The target is a Paenibacillus protein containing an antitoxin Xre/MbcA/ParS-like toxin-binding domain, and the sequence used here may cover just one domain of it. Its site combines helical surface with a loop and the C-terminal tail, and the binder is a nanobody (VHH).

Target sequence: MRDIYLKEFKPENWANMVQIYQERYAQVDPAIRAKVVESKIPKEIQIVLLPDMGEYLLTWMDRKVPALGNETPLDYLKSEEGTKALKAAILRMPR

Starting nanobody: EVQLVESGGRLVRTGGSLRLSCAASGRTDSIEALGWFRQAPGKEREVVAAIFIVYDFPWHADFVKGRFTISRDNAKNTVYLQMNSLKPEDTAVYYCAASTRNILKGDYDYWGQGTQVTVSS

Here is the predicted structure of the unmutated complex.
Amino acid sequence: MRDIYLKEFKPENWANMVQIYQERYAQVDPAIRAKVVESKIPKEIQIVLLPDMGEYLLTWMDRKVPALGNETPLDYLKSEEGTKALKAAILRMPR
Amino acid sequence: EVQLVESGGRLVRTGGSLRLSCAASGRTDSIEALGWFRQAPGKEREVVAAIFIVYDFPWHADFVKGRFTISRDNAKNTVYLQMNSLKPEDTAVYYCAASTRNILKGDYDYWGQGTQVTVSS
């Protein structure tokens, strides 16, 4: 799965998604944002996922996800290539 | 071939909280999305929240964000809707639904019978 996502990753599409989510991220309950800010999750991923996941984002990062080949998002984040692959997978989520 | 059974709907006061449950049984291995919909009298049915199974990813409609949270029990085919800060406009029949397609909108393939939520002033 990682190689497929990595080949799909386009930085401009990710940057656009981050920008779309900025306003929604700012409207998240400050108490919830504060809990996630202390995490090791990259800020851009917090911006894109927190508006829809809330605190569950912290749990999701350590769950084996079928779309990630039953690896965790934290496993993907261990490398730069894995991080790009995770961003590509996030871009494929239904909206 | 898939059965969905909702529970937990009742009368609550404004500002109150309520948790709905939906147990899925039968041939559930083909299910890609589980969702909660609601229909108030005289209104069209609307999606409230959904979980996309393949992504283990919850989605919430804007009108419930910050108040309602969808979740799923990994060990069971059960999905929940935690409803906080309830308002009279949340009064509706709430339906659990399942889809064999990974979609947010459109017709879901299986539907529960519904559970009534009534929020009083």
């Amino acid at each position: 799965m990682r190689d497929i996502y990595l080949k799909e990753f386009k930085p401009e599409n990710w940057a656009n998604m981050v920008q779309i989510y900025q306003e929604r991220y700012a409207q998240v309950d400050p108490a919830i944002r504060a809990k996630v800010v202390e995490s090791k999750i990259p800020k851009e991923i917090q911006i894109v996922l927190l508006p829809d996941m809330g605190e569950y984002l912290l749990t999701w990062m350590d769950r084996k996800v079928p779309a990630l080949g039953n690896e965790t998002p934290l496993d993907y984040l261990k490398s730069e290539e894995g991080t790009k692959a995770l961003k590509a997978a996030i871009l494929r989520m239904p909206r | 071939e898939v059965q969905l059974v909702e529970s937990g709907g009742r009368l609550v006061r404004t500002g109150g909280s309520l948790r709905l449950s939906c147990a899925a049984s039968g041939r559930t291995d083909s299910i890609e999305a589980l969702g909660w919909f609601r229909q108030a009298p005289g209104k069209e049915r609307e999606v409230v929240a959904a979980i996309f199974i393949v992504y283990d990813f919850p989605w919430h409609a804007d009108f419930v964000k910050g108040r309602f949270t969808i979740s799923r029990d990994n060990a069971k085919n059960t999905v929940y809707l935690q409803m906080n800060s309830l308002k009279p406009e949340d009064t509706a029949v709430y339906y659990c639904a399942a889809s064999t397609r990974n979609i947010l909108k459109g017709d879901y393939d299986y539907w529960g019978q519904g559970t009534q939520v009534t929020v009083s002033s």

Residues are numbered sequentially along each chain, not by an antibody scheme. The target's helices contribute Pro51, Asp52, Met53, Tyr56, Trp60, Ala89 and Arg92 to the site, the loop Arg63 to Ala67, and the tail Met93 to Arg95. All structures and outcomes here come from a model's assessment of the predicted interface, not from measurement. Each variant is made from the best design so far and compared with it.

The first variant, F57Y, adds a hydroxyl to a CDR2 ring that rests against the target's Asp52, Met53 and Met93. The calculation favors it, and it becomes the best design so far. Tyr57 keeps both methionines and gives up Asp52. No new hydrogen bond appears, so the contacts leave the gain unexplained.

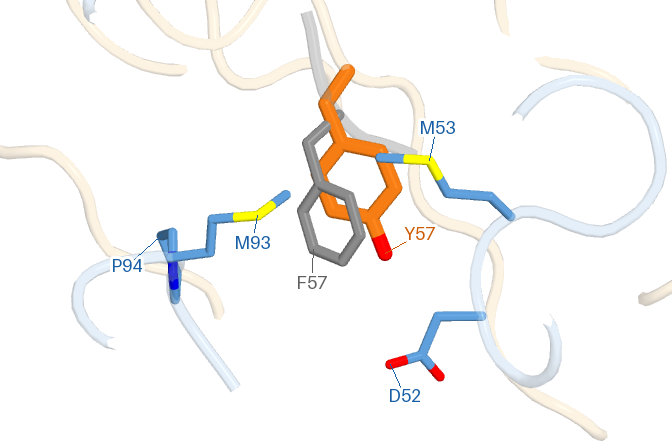
F57Y, with the old side chain in gray, the new one in orange, and target residues Asp52, Met53, Met93 and Pro94 in blue. Only one of the repeated predictions is pictured each time, with dashes for its possible hydrogen bonds; some don't hold up in repeat predictions, and the text doesn't count them.

In CDR3, I103T replaces an isoleucine that only grazes the target's Pro94. This variant is disfavored and set aside. Thr103 makes no lasting contact with the target, although the binder's Asp56 gains a hydrogen bond to target Tyr56. Isoleucine may help shape CDR3 or give the proline a little nonpolar cover.

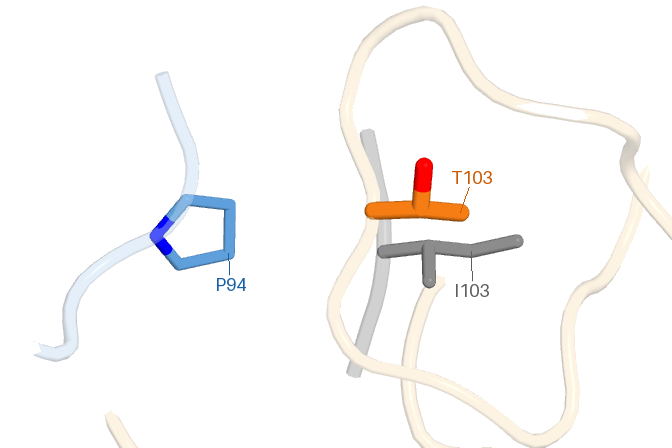
I103T beside the target's Pro94.

V54I and D56Q change CDR2 together. Val54 lies against the target's Ala67 and shares a backbone hydrogen bond with it, while Asp56 forms a salt bridge with target Arg63 and bonds through its backbone to target Tyr56. The pair is strongly disfavored by the calculation, which can no longer place the nanobody reliably. Crowding at 54 or the lost charge at 56 could be responsible, but the two cannot be separated.

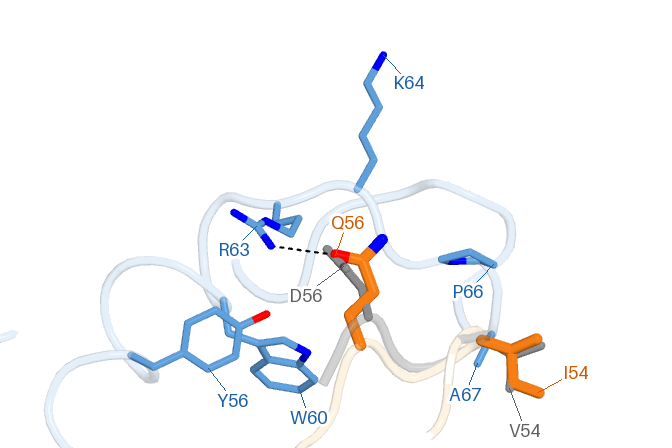
V54I and D56Q with target residues Tyr56, Trp60, Arg63, Pro66 and Ala67.

F52I exchanges a CDR2 ring that sits on the target's Pro94 for a branched aliphatic side chain. The calculation is indifferent, so Phe52 stays. Ile52 still meets the proline, which suggests that nonpolar contact is enough here. Nearby hydrogen bonds rearrange: for example, the binder's Tyr57 gains one to target Asp52, while its Tyr55 loses one to the backbone of target Arg92.

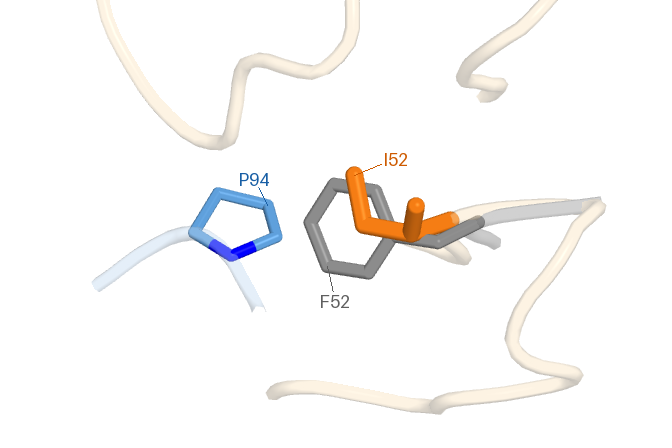
F52I next to the target's Pro94.

Another CDR2 variant combines D56F, which removes the salt bridge to target Arg63, with W59K, at a tryptophan that just brushes target Asp52. It is heavily disfavored, and no dependable arrangement of the complex emerges. A rigid ring may fit poorly beside the arginine, or Trp59 may support the binder's own loop. Neither replacement can be blamed alone.

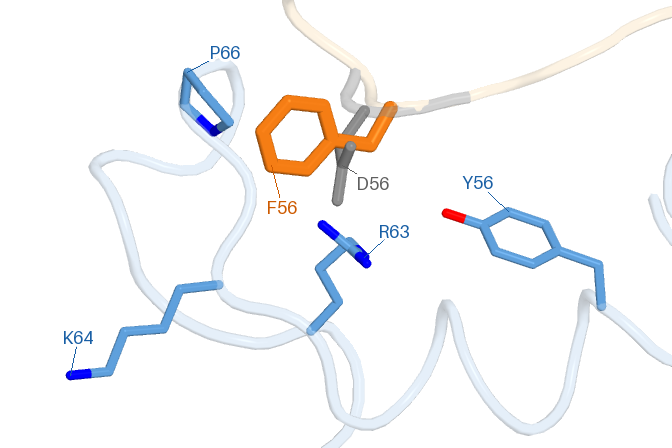
D56F among target residues Tyr56, Arg63, Lys64 and Pro66.

Y57H puts histidine in place of the CDR2 tyrosine that covers the target's Met53 and Met93. The calculation disfavors this by a wide margin and finds no convincing placement for the binder. Methionines offer a flexible, greasy surface, for which the smaller, more polar imidazole is probably a poor partner.

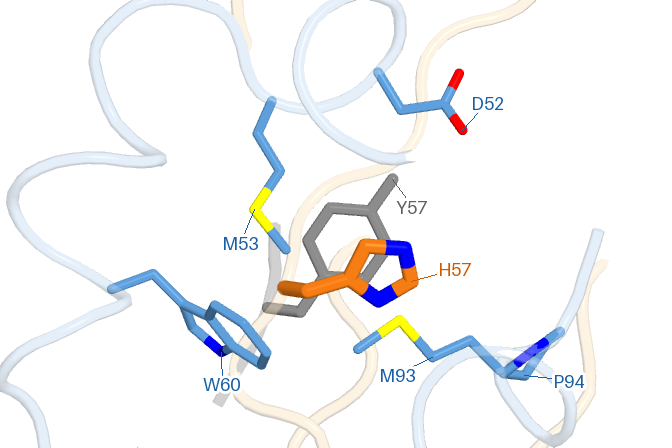
Y57H with the target's Asp52, Met53, Trp60, Met93 and Pro94.

L104F enlarges a CDR3 leucine that makes only glancing contact with Pro94 and Arg95 in the target's tail. It is disfavored, and leucine is retained. Phe104 does settle against both residues, and the binder's Tyr57 reaches target Asp52, but its Tyr55 loses the hydrogen bond to target Arg92. The added bulk may shift how CDR2 sits, though the contacts give no clear cause.

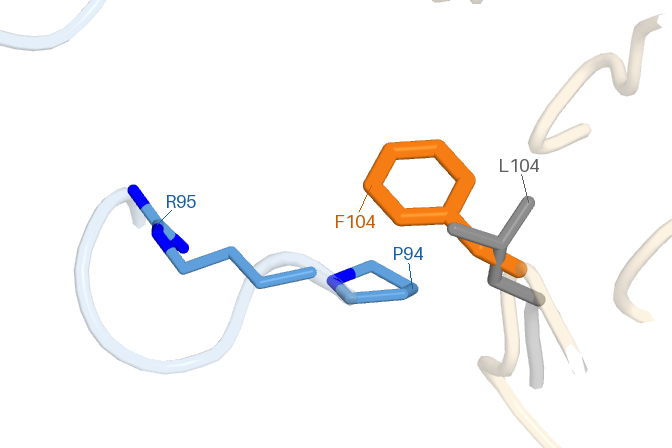
L104F beside target residues Pro94 and Arg95.

Y55I alters the middle of CDR2, where Tyr55 nestles among the target's Ala67, Arg92, Met93 and Pro94. Its backbone hydrogen-bonds to target Trp60, and its hydroxyl to the backbone of Arg92. The variant is sharply disfavored by the calculation and has no trustworthy docked structure. A short, branched side chain probably cannot span the space between the target's loop and tail as a flat ring does.

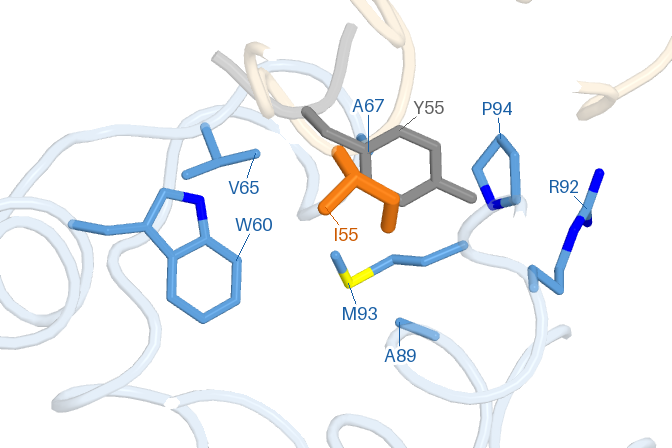
Y55I amid the target's Trp60, Ala67, Arg92, Met93 and Pro94.

Y55F with Y57W removes the hydroxyl that bonds to target Arg92 and enlarges the ring lying over target Met53 and Met93. This combination is favored, and both replacements pass into the best design so far. Phe55 keeps the tyrosine's packing and the backbone bond to target Trp60, while Trp57 adds target Asp52 to the two methionines. The hydroxyl at 55 thus appears dispensable, and the broad indole may cover the patch better, although this variant isolates neither effect.

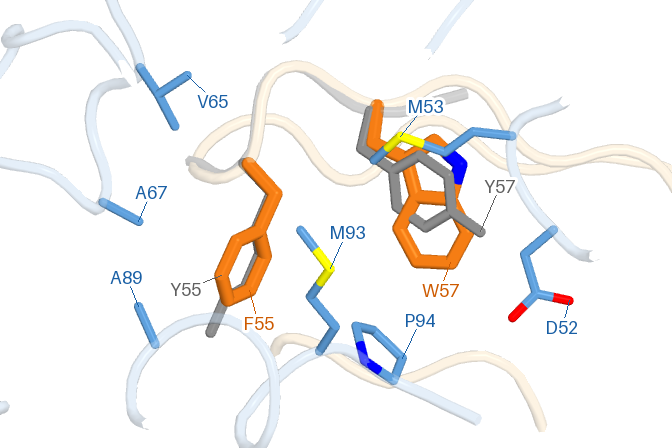
Y55F and Y57W with target residues Asp52, Met53, Ala67, Met93 and Pro94.

D56L and W57V make two neighboring CDR2 positions aliphatic. Asp56 leans on target Arg63 and pairs with its charge, and Trp57 covers target Asp52, Met53 and Met93. The calculation has no real preference, so neither replacement is adopted. Leu56 keeps the backbone bond to target Tyr56 and lies along the target's Arg63, Val65 and Pro66, while Val57 touches its Met53, Trp60 and Met93. The binder's framework Lys65 also gains a salt bridge with target Asp52. These new contacts may offset the loss of the aspartate and the large ring.

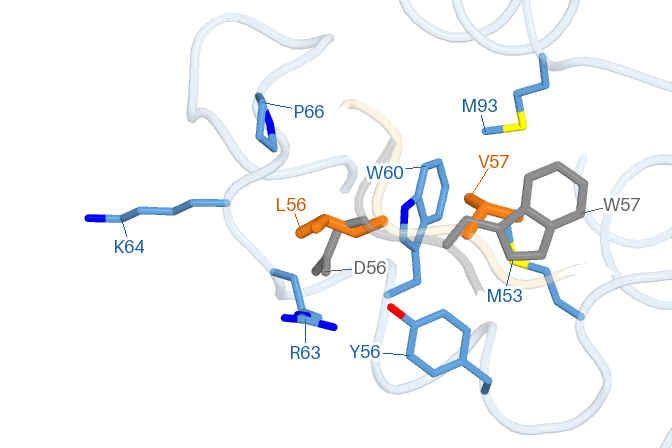
D56L and W57V with the target's Met53, Tyr56, Trp60, Arg63, Pro66 and Met93.

V54S places a small polar residue where the CDR2 valine presses on target Ala67. The result is favored by the calculation, and Ser54 is carried forward. The hydrogen bond between the two backbones survives, while the side-chain packing disappears. The backbone pairing seems to be what counts, and serine may allow it with less crowding or better exposure to water.

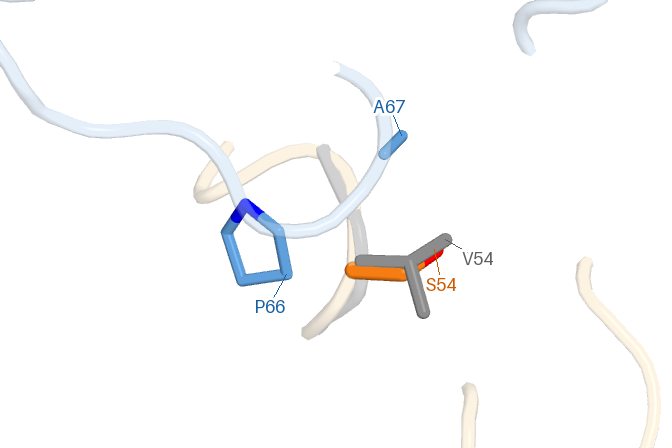
V54S alongside target residues Pro66 and Ala67.

W57F returns to the starting residue at a position where tryptophan now spans the target's Asp52, Met53, Met93 and Pro94. The calculation disfavors the return. Phe57 reaches only Asp52 and Met53, and the binder's Asp56 loses a hydrogen bond to target Tyr56 and its packing against target Arg63. This single replacement supports a contribution from tryptophan itself, probably because it bridges helix and tail.

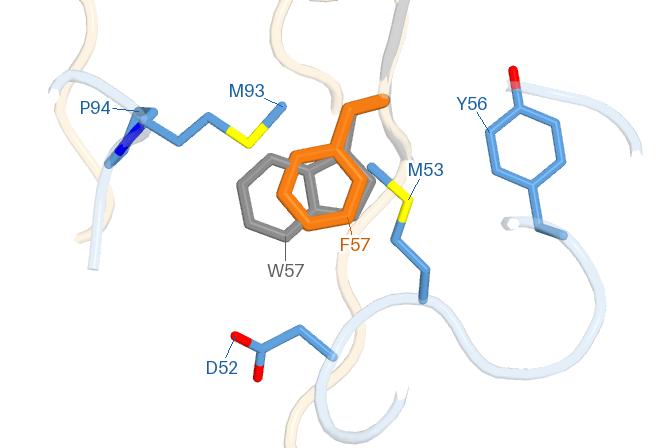
W57F with the target's Asp52, Met53, Tyr56, Met93 and Pro94.

In CDR3, N102F swaps an asparagine resting on target Pro94 for a large nonpolar ring. It is strongly disfavored. Phe102 contacts the target's Arg92, Met93 and Pro94, but the binder's Phe55 and Trp57 both come off Pro94, with Phe55 picking up target Ala89. Binder Asp56 also stops packing against target Arg63. The new ring appears to compete with CDR2 for the tail.

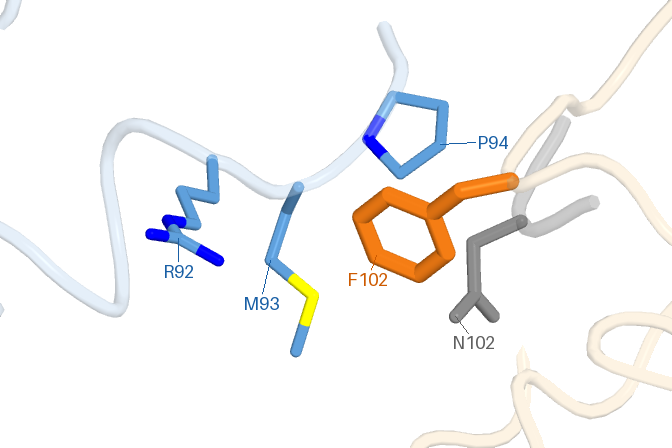
N102F near target residues Arg92, Met93 and Pro94.

I53F and W59R change two CDR2 residues at the fringe of the interface, which skim the target's Pro66 and Asp52, respectively. The calculation heavily disfavors the pair. Phe53 still hardly reaches Pro66, and Arg59 forms a salt bridge with Asp52 but comes close to the target's Arg24. Contacts from binder Asp56, Lys65 and Leu104 to target Arg63, Pro51 and Arg95 are reduced or lost. Repulsion between the arginines or a distorted loop may outweigh the new bridge.

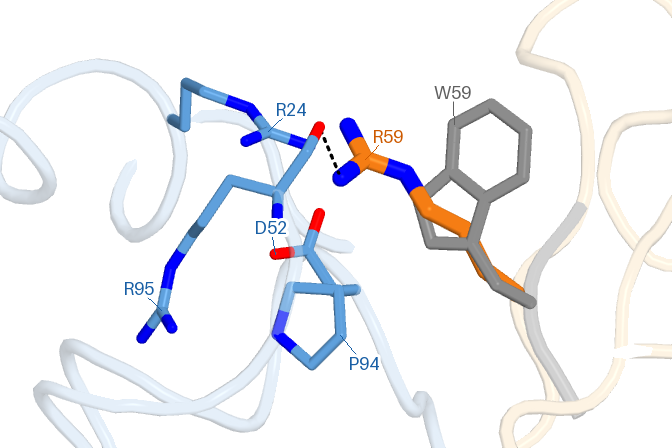
W59R with the target's Arg24, Asp52, Pro94 and Arg95.

W57I trades the indole lying across target Asp52, Met53, Met93 and Pro94 for a compact hydrophobic side chain. This variant is disfavored, leaving Trp57 in place. Ile57 holds both methionines and touches target Trp60 but misses Asp52 and Pro94, and binder Asp56 loses its packing against target Arg63. Nonpolar character seems to preserve the central contacts without matching the reach of tryptophan.

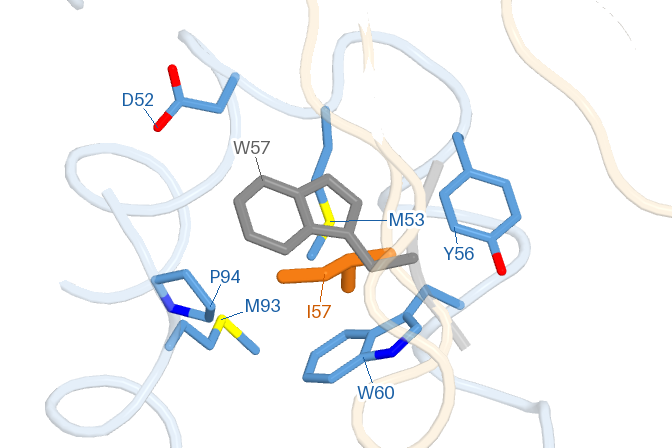
W57I among target residues Asp52, Met53, Trp60, Met93 and Pro94.

P58A removes a CDR2 proline ring that abuts the target's Tyr56. It is neither favored nor disfavored, and the proline is kept. Ala58 has no persistent target contact, and the binder's Trp57 slips off target Pro94. Apparently neither contact is decisive.

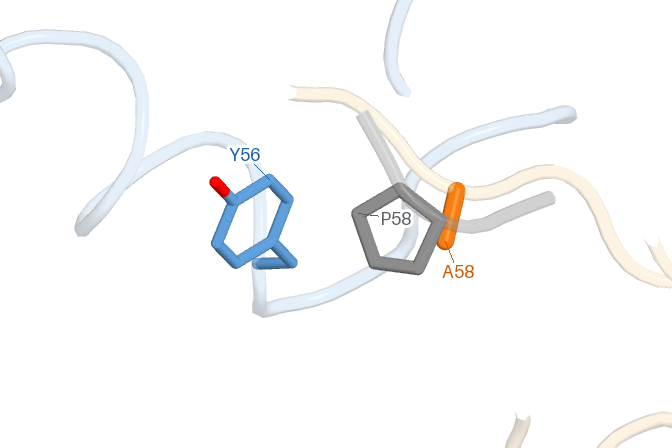
P58A beside the target's Tyr56.

F55S and L104K introduce polar residues into CDR2 and CDR3. Phe55 fills the space among target Ala67, Arg92, Met93 and Pro94, and Leu104 now lies against target Arg95. The variant is disfavored by a large margin, with no reliable model of the complex. Losing the ring would fit the result of Y55I, but a lysine near Arg95 could also be repelled.

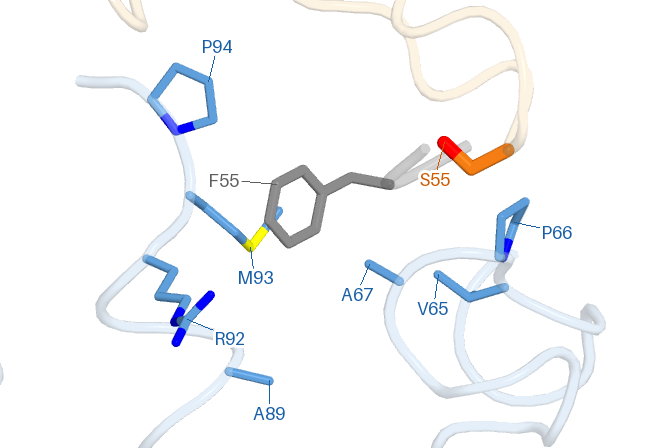
F55S, overlaid on the earlier design's pose, with target residues including Ala67, Arg92, Met93 and Pro94.

S54G and N102Y replace the CDR2 serine paired with the backbone of target Ala67 and the CDR3 asparagine on target Pro94. The calculation strongly disfavors them together. Gly54 keeps the backbone bond, but Tyr102 finds no stable contact, and binder Asp56 and Leu104 lose their packing against target Arg63 and Arg95. As with N102F, a large ring may be unwelcome at 102, though glycine could also loosen CDR2.

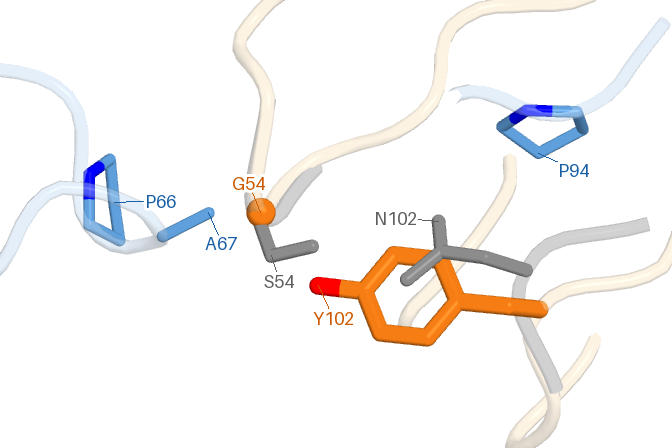
S54G and N102Y with the target's Pro66, Ala67 and Pro94.

The best design overall carries V54S, Y55F and F57W relative to the start. The calculation strongly favors it over the starting nanobody, and its interface is predicted with moderate confidence.

Final nanobody: EVQLVESGGRLVRTGGSLRLSCAASGRTDSIEALGWFRQAPGKEREVVAAIFISFDWPWHADFVKGRFTISRDNAKNTVYLQMNSLKPEDTAVYYCAASTRNILKGDYDYWGQGTQVTVSS

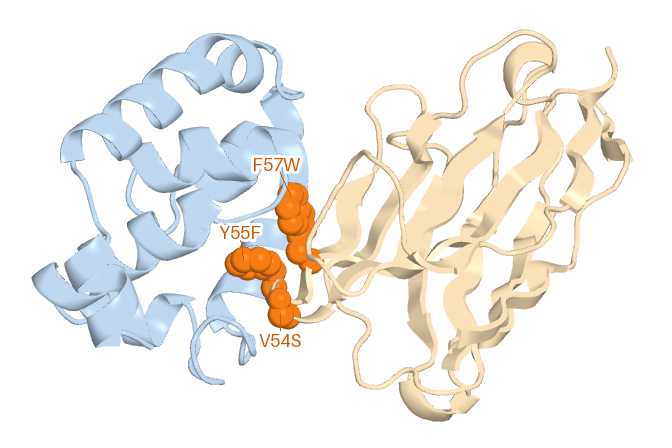
The whole final complex, with the target in pale blue, the binder in pale orange, and side chains that differ from the start as orange spheres.

Against this target, the predictions favor an interface carried by binder positions 54 to 57 in CDR2. Position 54 pairs its backbone with target Ala67 and does best with serine among the residues tried. Position 55 calls for an aromatic ring between the target's loop and tail, with no need for a hydroxyl. At 57, tryptophan is preferred over phenylalanine or isoleucine for covering target Met53 and Met93. Aspartate at 56 suits target Arg63 and Tyr56, although leucine there combined with valine at 57 does about as well.

Around this core, the predictions tolerate isoleucine at binder position 52 and alanine at 58, and they favor keeping Asn102, Ile103 and Leu104 in CDR3. They argue against removing the ring at 55, placing histidine at 57, or adding aromatic bulk at 102 or 104, even where it makes new contacts. A positive charge at 59 also looks risky, perhaps because target Arg24 is near, but that evidence comes only from paired replacements.